# Minibinder interface with a bacterial plasmid stabilization system protein

This site on a bacterial plasmid stabilization system protein mixes hydrophobic side chains with charged ones, mostly lysine and arginine. The chemical problem is to cover nonpolar surface while leaving nearby charges either paired or exposed to water.

Target sequence: MSNNLEYRILLTKQAKQLLKAIKDRREQSLIFKRLEKLKSEPEKQGKALTNELKGYRSIRAVGQRYRIVYQINDQNITVIIVAIGRRKQGDKNDVYEVMRSLLSEISQEEE

Starting binder: QDEEIFLSAFLSAFIMFYLGSPKRPRELSFSDFLALFNRTMAPSLPPSVRRRYGEAAIRREFEALKRGLVEAEEAEQ

The binder's helix 1 lies across the patch around target Phe32, while helix 4 runs along target Arg25, Ser29, Lys33 and Lys37. All structures and binding changes here are computational predictions, not measurements. Each mutant is made from, and compared with, the best design so far, called the reference.

## Helix 4 and the loop after helix 1

With p.Leu65Arg, computed binding goes down sharply. In helix 4, Leu65 rests against target Arg25 and has a backbone hydrogen bond with target Ser29. The mutant cannot be placed reliably on the target, possibly because the new arginine repels Arg25.

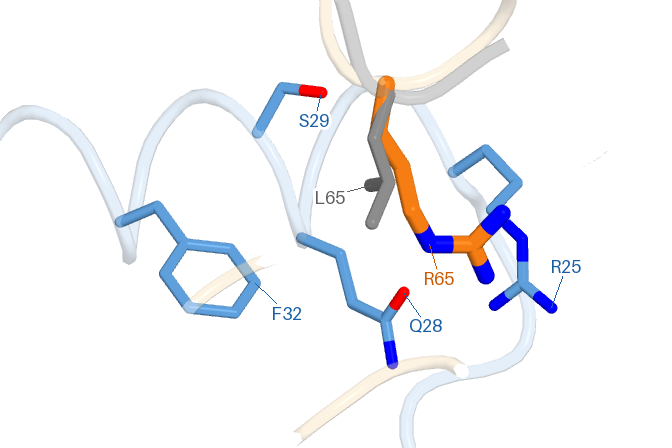
Mutation p.Leu65Arg overlaid on the reference pose, with the old side chain gray, the new one orange, and target Arg25, Gln28, Ser29 and Phe32 blue. The close-ups each come from a single predicted structure, whose polar contacts are dashed; the text follows the consensus of the predictions, so the two can differ.

The loop mutation p.Pro22Ser is expected to reduce affinity greatly. Pro22 has no persistent target contact, yet the binding mode becomes uncertain without it. Its rigid ring may shape the loop that lets binder Ser21 form a backbone hydrogen bond to target Lys39.

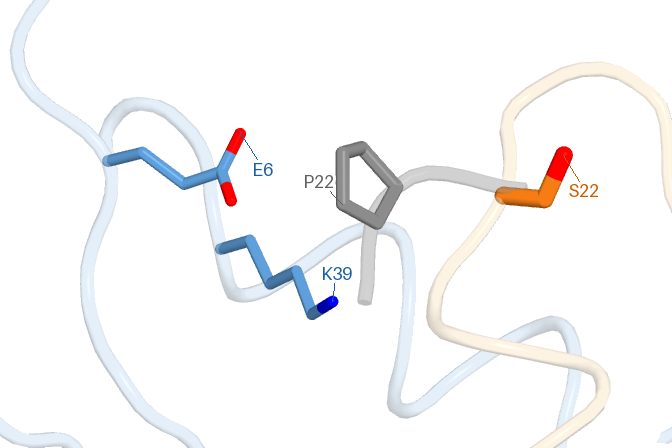
Mutation p.Pro22Ser overlaid on the reference pose, with target Glu6 and Lys39.

The p.Leu65Phe mutant is predicted to bind far worse. Leucine's fit against target Arg25 gives way to a poorly defined complex. Phenylalanine is also hydrophobic, so side-chain shape probably matters here.

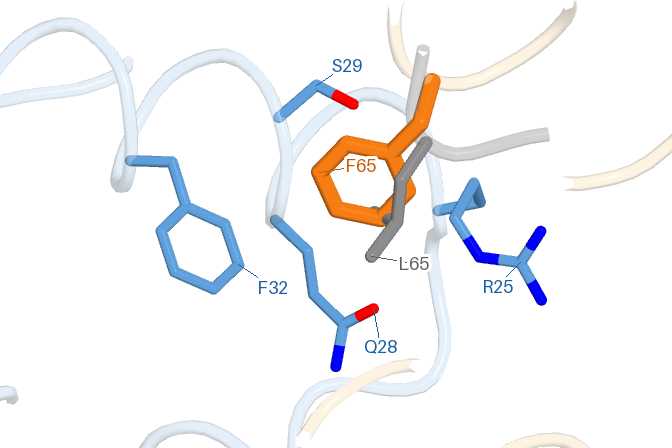
Mutation p.Leu65Phe with target Arg25, Gln28, Ser29 and Phe32.

For p.Leu65Tyr, computed binding goes down. Tyrosine contacts target Arg25, Gln28 and Phe32 and hydrogen-bonds to Gln28, while binder Ala72 gains contact with target Leu30. The backbone bond with target Ser29 is lost, however. The hydroxyl may explain why tyrosine costs less than phenylalanine, but leucine stays.

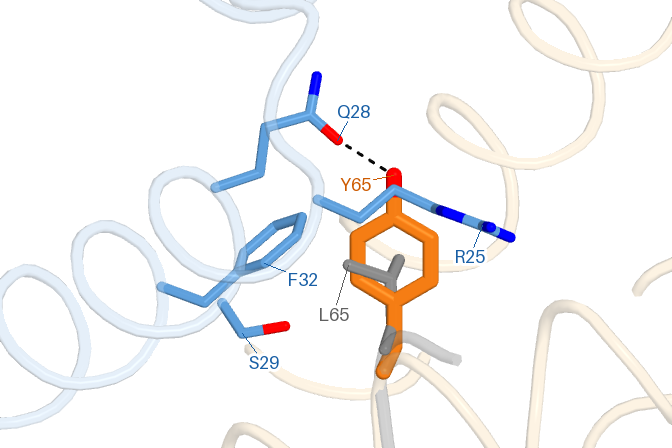
Mutation p.Leu65Tyr with target Arg25, Gln28, Ser29 and Phe32.

## Polar positions near the binder's ends

In helix 1, p.Ser8Arg is expected to reduce affinity substantially. Ser8 only grazes target Lys20, and the arginine mutant has no dependable placement. Putting a long, positive side chain beside that lysine is a plausible cause.

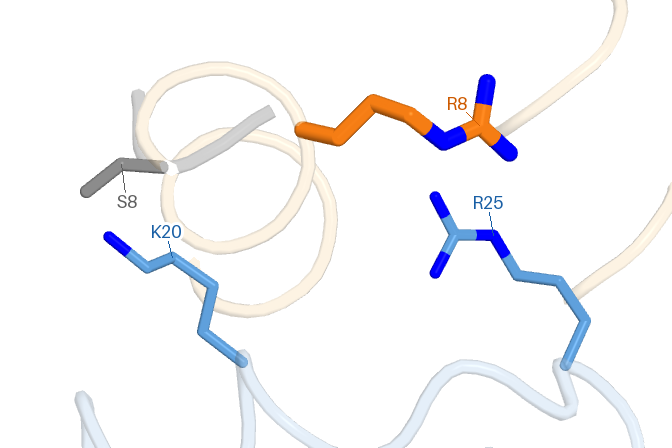
Mutation p.Ser8Arg overlaid on the reference pose, with target Lys20 and Arg25.

With p.Glu73Met in helix 4, the binder is predicted to bind much worse. Glu73 forms a salt bridge with target Lys33, which the neutral methionine hardly reaches. Binder Glu76 picks up a bridge to Lys33, apparently without making up for the missing charge.

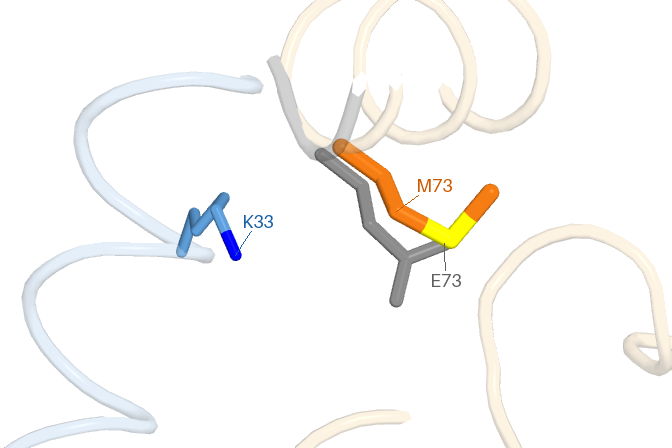
Mutation p.Glu73Met with target Lys33.

Near the start of helix 1, p.Glu3Arg is expected to enhance affinity. Neither glutamate nor arginine holds a contact with the target, although binder Ser8 now settles against target Lys20. The effect may be indirect, and the contacts do not establish its cause. This mutant becomes the reference.

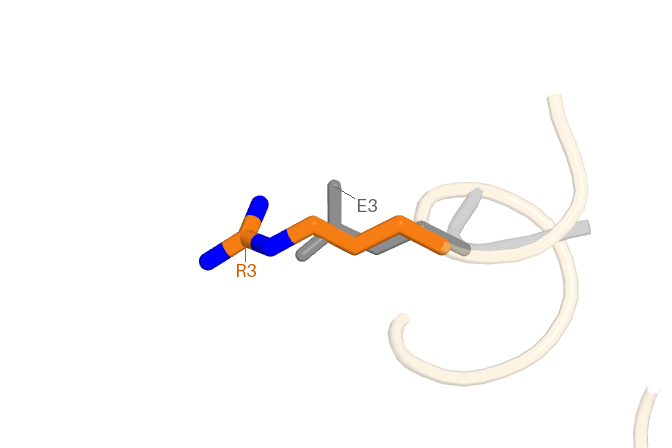
Mutation p.Glu3Arg, with no target residue close enough to draw.

## The central patch and its borders

Computed binding goes down steeply with p.Leu19Val. From helix 1, binder Leu19 nestles among target Ile9, Phe32, Leu35 and Glu36, and its backbone hydrogen-bonds to target Lys39. The mutant yields no trustworthy complex. Valine is shorter and branches next to the backbone, so it may both underfill the patch and weaken the helix.

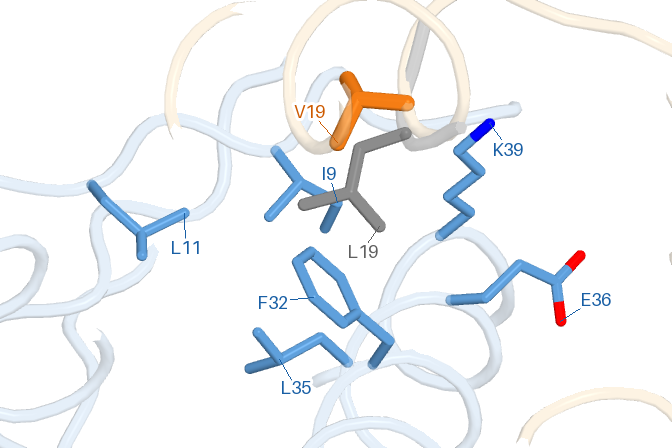
Mutation p.Leu19Val overlaid on the reference pose, with target Ile9, Leu11, Phe32, Leu35, Glu36 and Lys39.

The helix 4 mutant p.Gly68Leu is predicted to bind better. Glycine just brushes target Ser29, whereas leucine lies against target Arg25 and Arg26. It probably covers the nonpolar stems of these arginines, and may also steady the helix. Some packing is lost elsewhere: binder Ser8 with target Lys20, binder Leu11 with target Phe32, and binder Ile15 with target Leu11. The reference now carries Arg3 and Leu68.

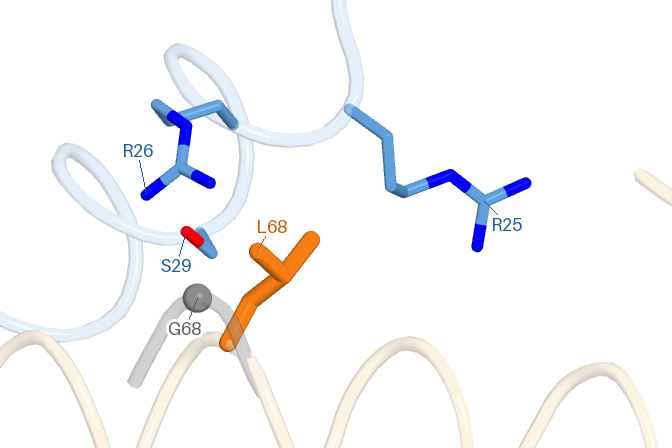
Mutation p.Gly68Leu with target Arg25, Arg26 and Ser29.

In helix 1, p.Tyr18Asn is expected to reduce affinity by a wide margin. Tyr18 leans on target Phe32 and Glu36, and with asparagine the binder's position is unresolved. A small amide probably cannot replace the ring's broad packing surface.

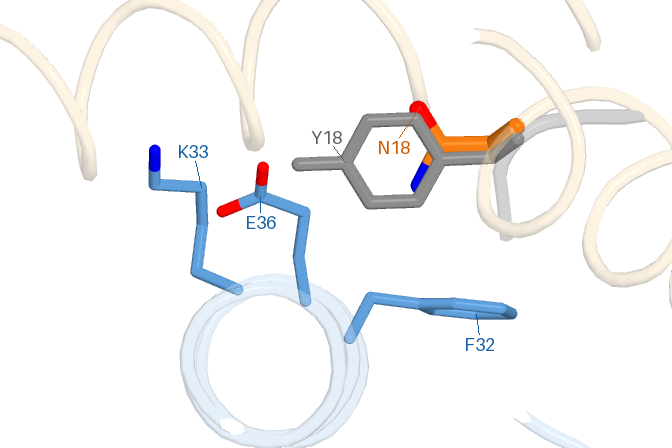
Mutation p.Tyr18Asn overlaid on the reference pose, with target Phe32, Lys33 and Glu36.

Computed binding is about the same with p.Ser12Asp, also in helix 1. Serine's hydrogen bond to target Lys20 becomes a salt bridge with added packing, while binder Ile15 loses contact with target Lys16. These changes may offset each other, and the reference keeps Ser12.

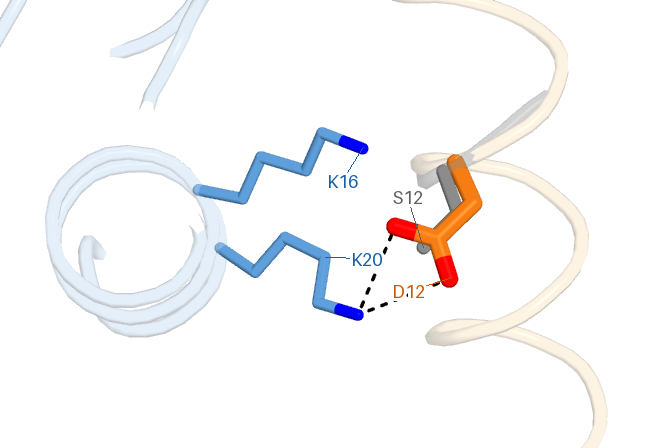
Mutation p.Ser12Asp with target Lys16 and Lys20.

The p.Tyr18Lys mutant is predicted to bind far worse. Lysine could in principle pair with target Glu36, but no reliable arrangement emerges. A flexible, charged chain seems a poor substitute for a ring against target Phe32.

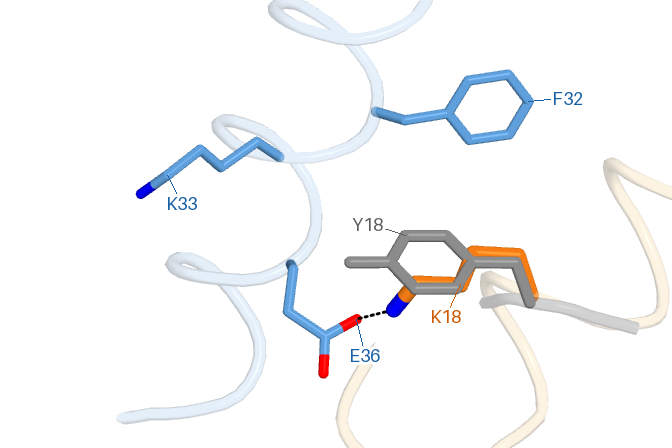
Mutation p.Tyr18Lys with target Phe32, Lys33 and Glu36.

With p.Tyr18Gln, computed binding goes down greatly. Glutamine reaches farther than asparagine, yet the complex is again uncertain. Taken together, the substitutions here suggest that tyrosine's aromatic surface against target Phe32 and Glu36 is what matters.

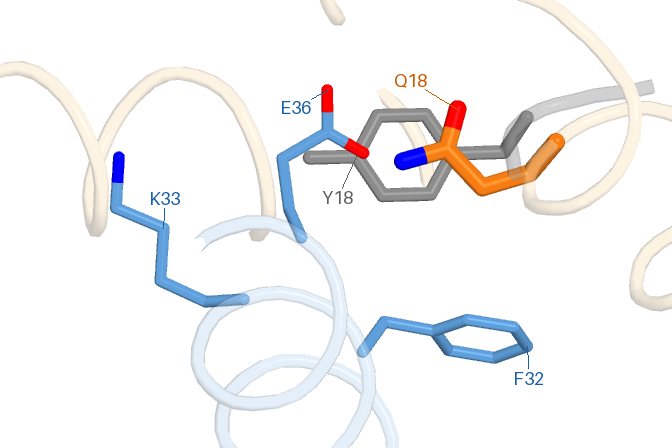
Mutation p.Tyr18Gln with target Phe32, Lys33 and Glu36.

## The charged rim and an outlying loop

The mutation p.Ser8Asp is expected to leave affinity essentially unchanged. In the current reference, Ser8 hydrogen-bonds to target Lys20, and aspartate instead lies against that lysine in a salt bridge. The contrast with arginine suggests that this position tolerates negative charge more readily than positive. Ser8 is retained.

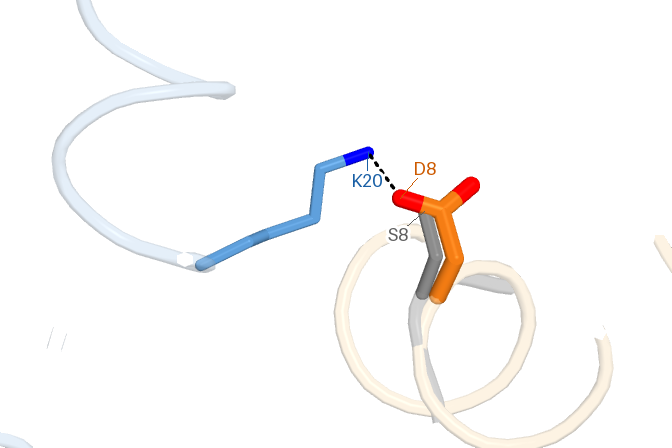
Mutation p.Ser8Asp with target Lys20.

At the end of helix 4, p.Glu76Asp leaves computed binding roughly level. Glutamate bridges to target Lys33 and Lys37, while the shorter aspartate pairs only with Lys37. The loss may matter little because binder Glu73 still engages Lys33. The reference is unchanged.

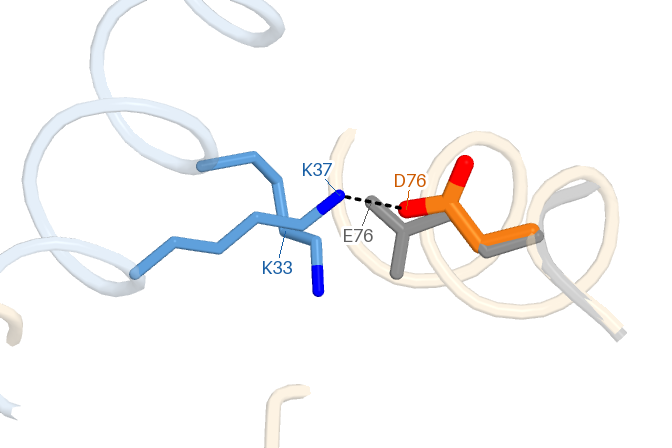
Mutation p.Glu76Asp with target Lys33 and Lys37.

In the same helix, p.Glu71Tyr is expected to reduce affinity severely. Glu71 forms a salt bridge with target Arg26, and the mutant has no well-defined binding mode. The lost charge pair, the added bulk or both could be responsible.

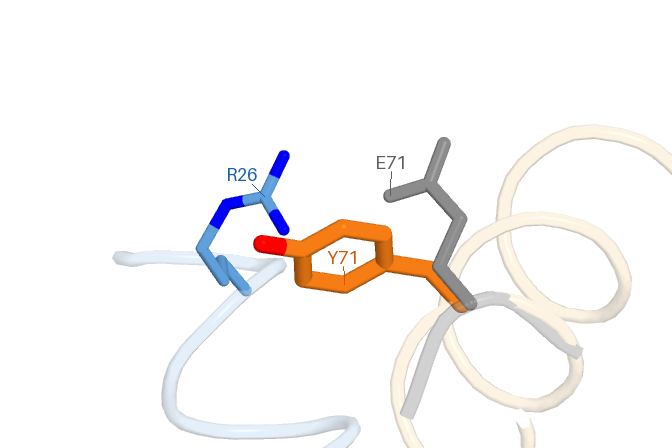
Mutation p.Glu71Tyr overlaid on the reference pose, with target Arg26.

The p.Glu73Asp mutant is predicted to bind about as well as the reference. Aspartate preserves the salt bridge to target Lys33 and sits against that residue, as binder Ala72 now does too. Set beside the methionine result, this suggests that charge matters more than length here. Glu73 stays.

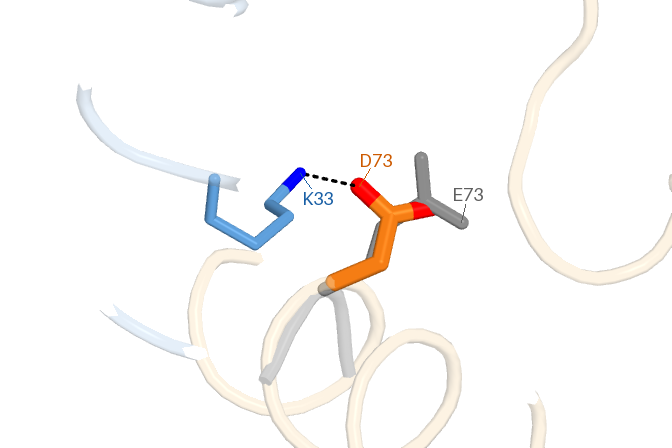
Mutation p.Glu73Asp with target Lys33.

With p.Ser29Ala in a binder loop, computed binding holds steady. Neither side chain has a lasting target contact. Elsewhere, binder Leu19 gains packing against target Phe32, and target Lys33 trades packing with binder Leu69 for packing with binder Glu73. The mutation is not carried forward.

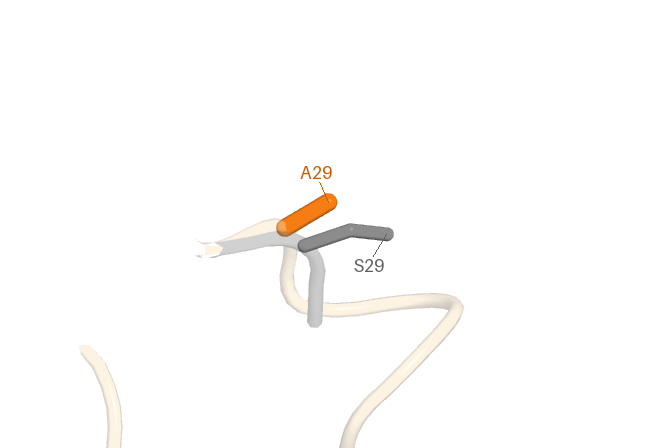
Binder mutation p.Ser29Ala, with no target residue close enough to draw.

## The whole interface

The best design overall carries p.Glu3Arg and p.Gly68Leu. It is predicted to bind far better than the starting binder, and its interface is modelled with confidence.

Final binder: QDREIFLSAFLSAFIMFYLGSPKRPRELSFSDFLALFNRTMAPSLPPSVRRRYGEAAIRREFEALKRLLVEAEEAEQ

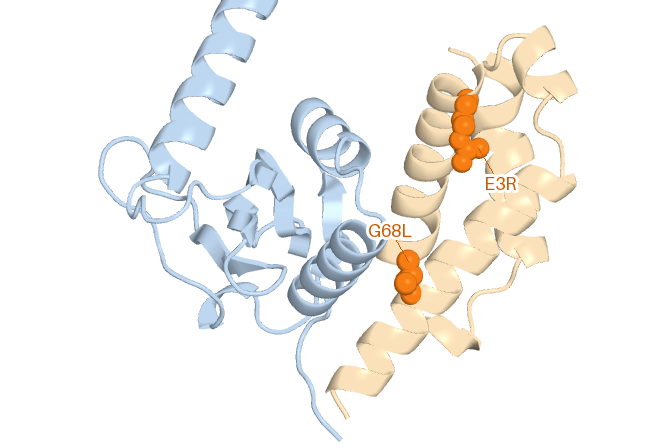
The final complex, with the target pale blue, the binder pale orange, and the side chains from p.Glu3Arg and p.Gly68Leu as orange spheres.

On binder helix 1, the predictions favor a hydrophobic face over the target's central patch, with an aromatic ring at position 18 and leucine at 19. Binder Phe14 and Ile15 also cover target Phe32, though neither is tested by mutation. On helix 4, they favor leucines at 65 and 68, against the target's Arg25 and Arg26 region.

Around the rim, the predictions favor acidic binder residues at 71 and 73, facing target Arg26 and Lys33. Either acid serves at 73 or 76, and either serine or aspartate suits 8 or 12, beside target Lys20. Arginine is preferred to glutamate at binder position 3, for reasons that remain unclear.

The predictions argue against arginine at binder position 8, arginine or aromatic rings at 65, polar nonaromatic side chains at 18, and valine at 19. They also disfavor replacing Pro22 with serine, or exchanging the acids at 71 and 73 for bulky neutral residues.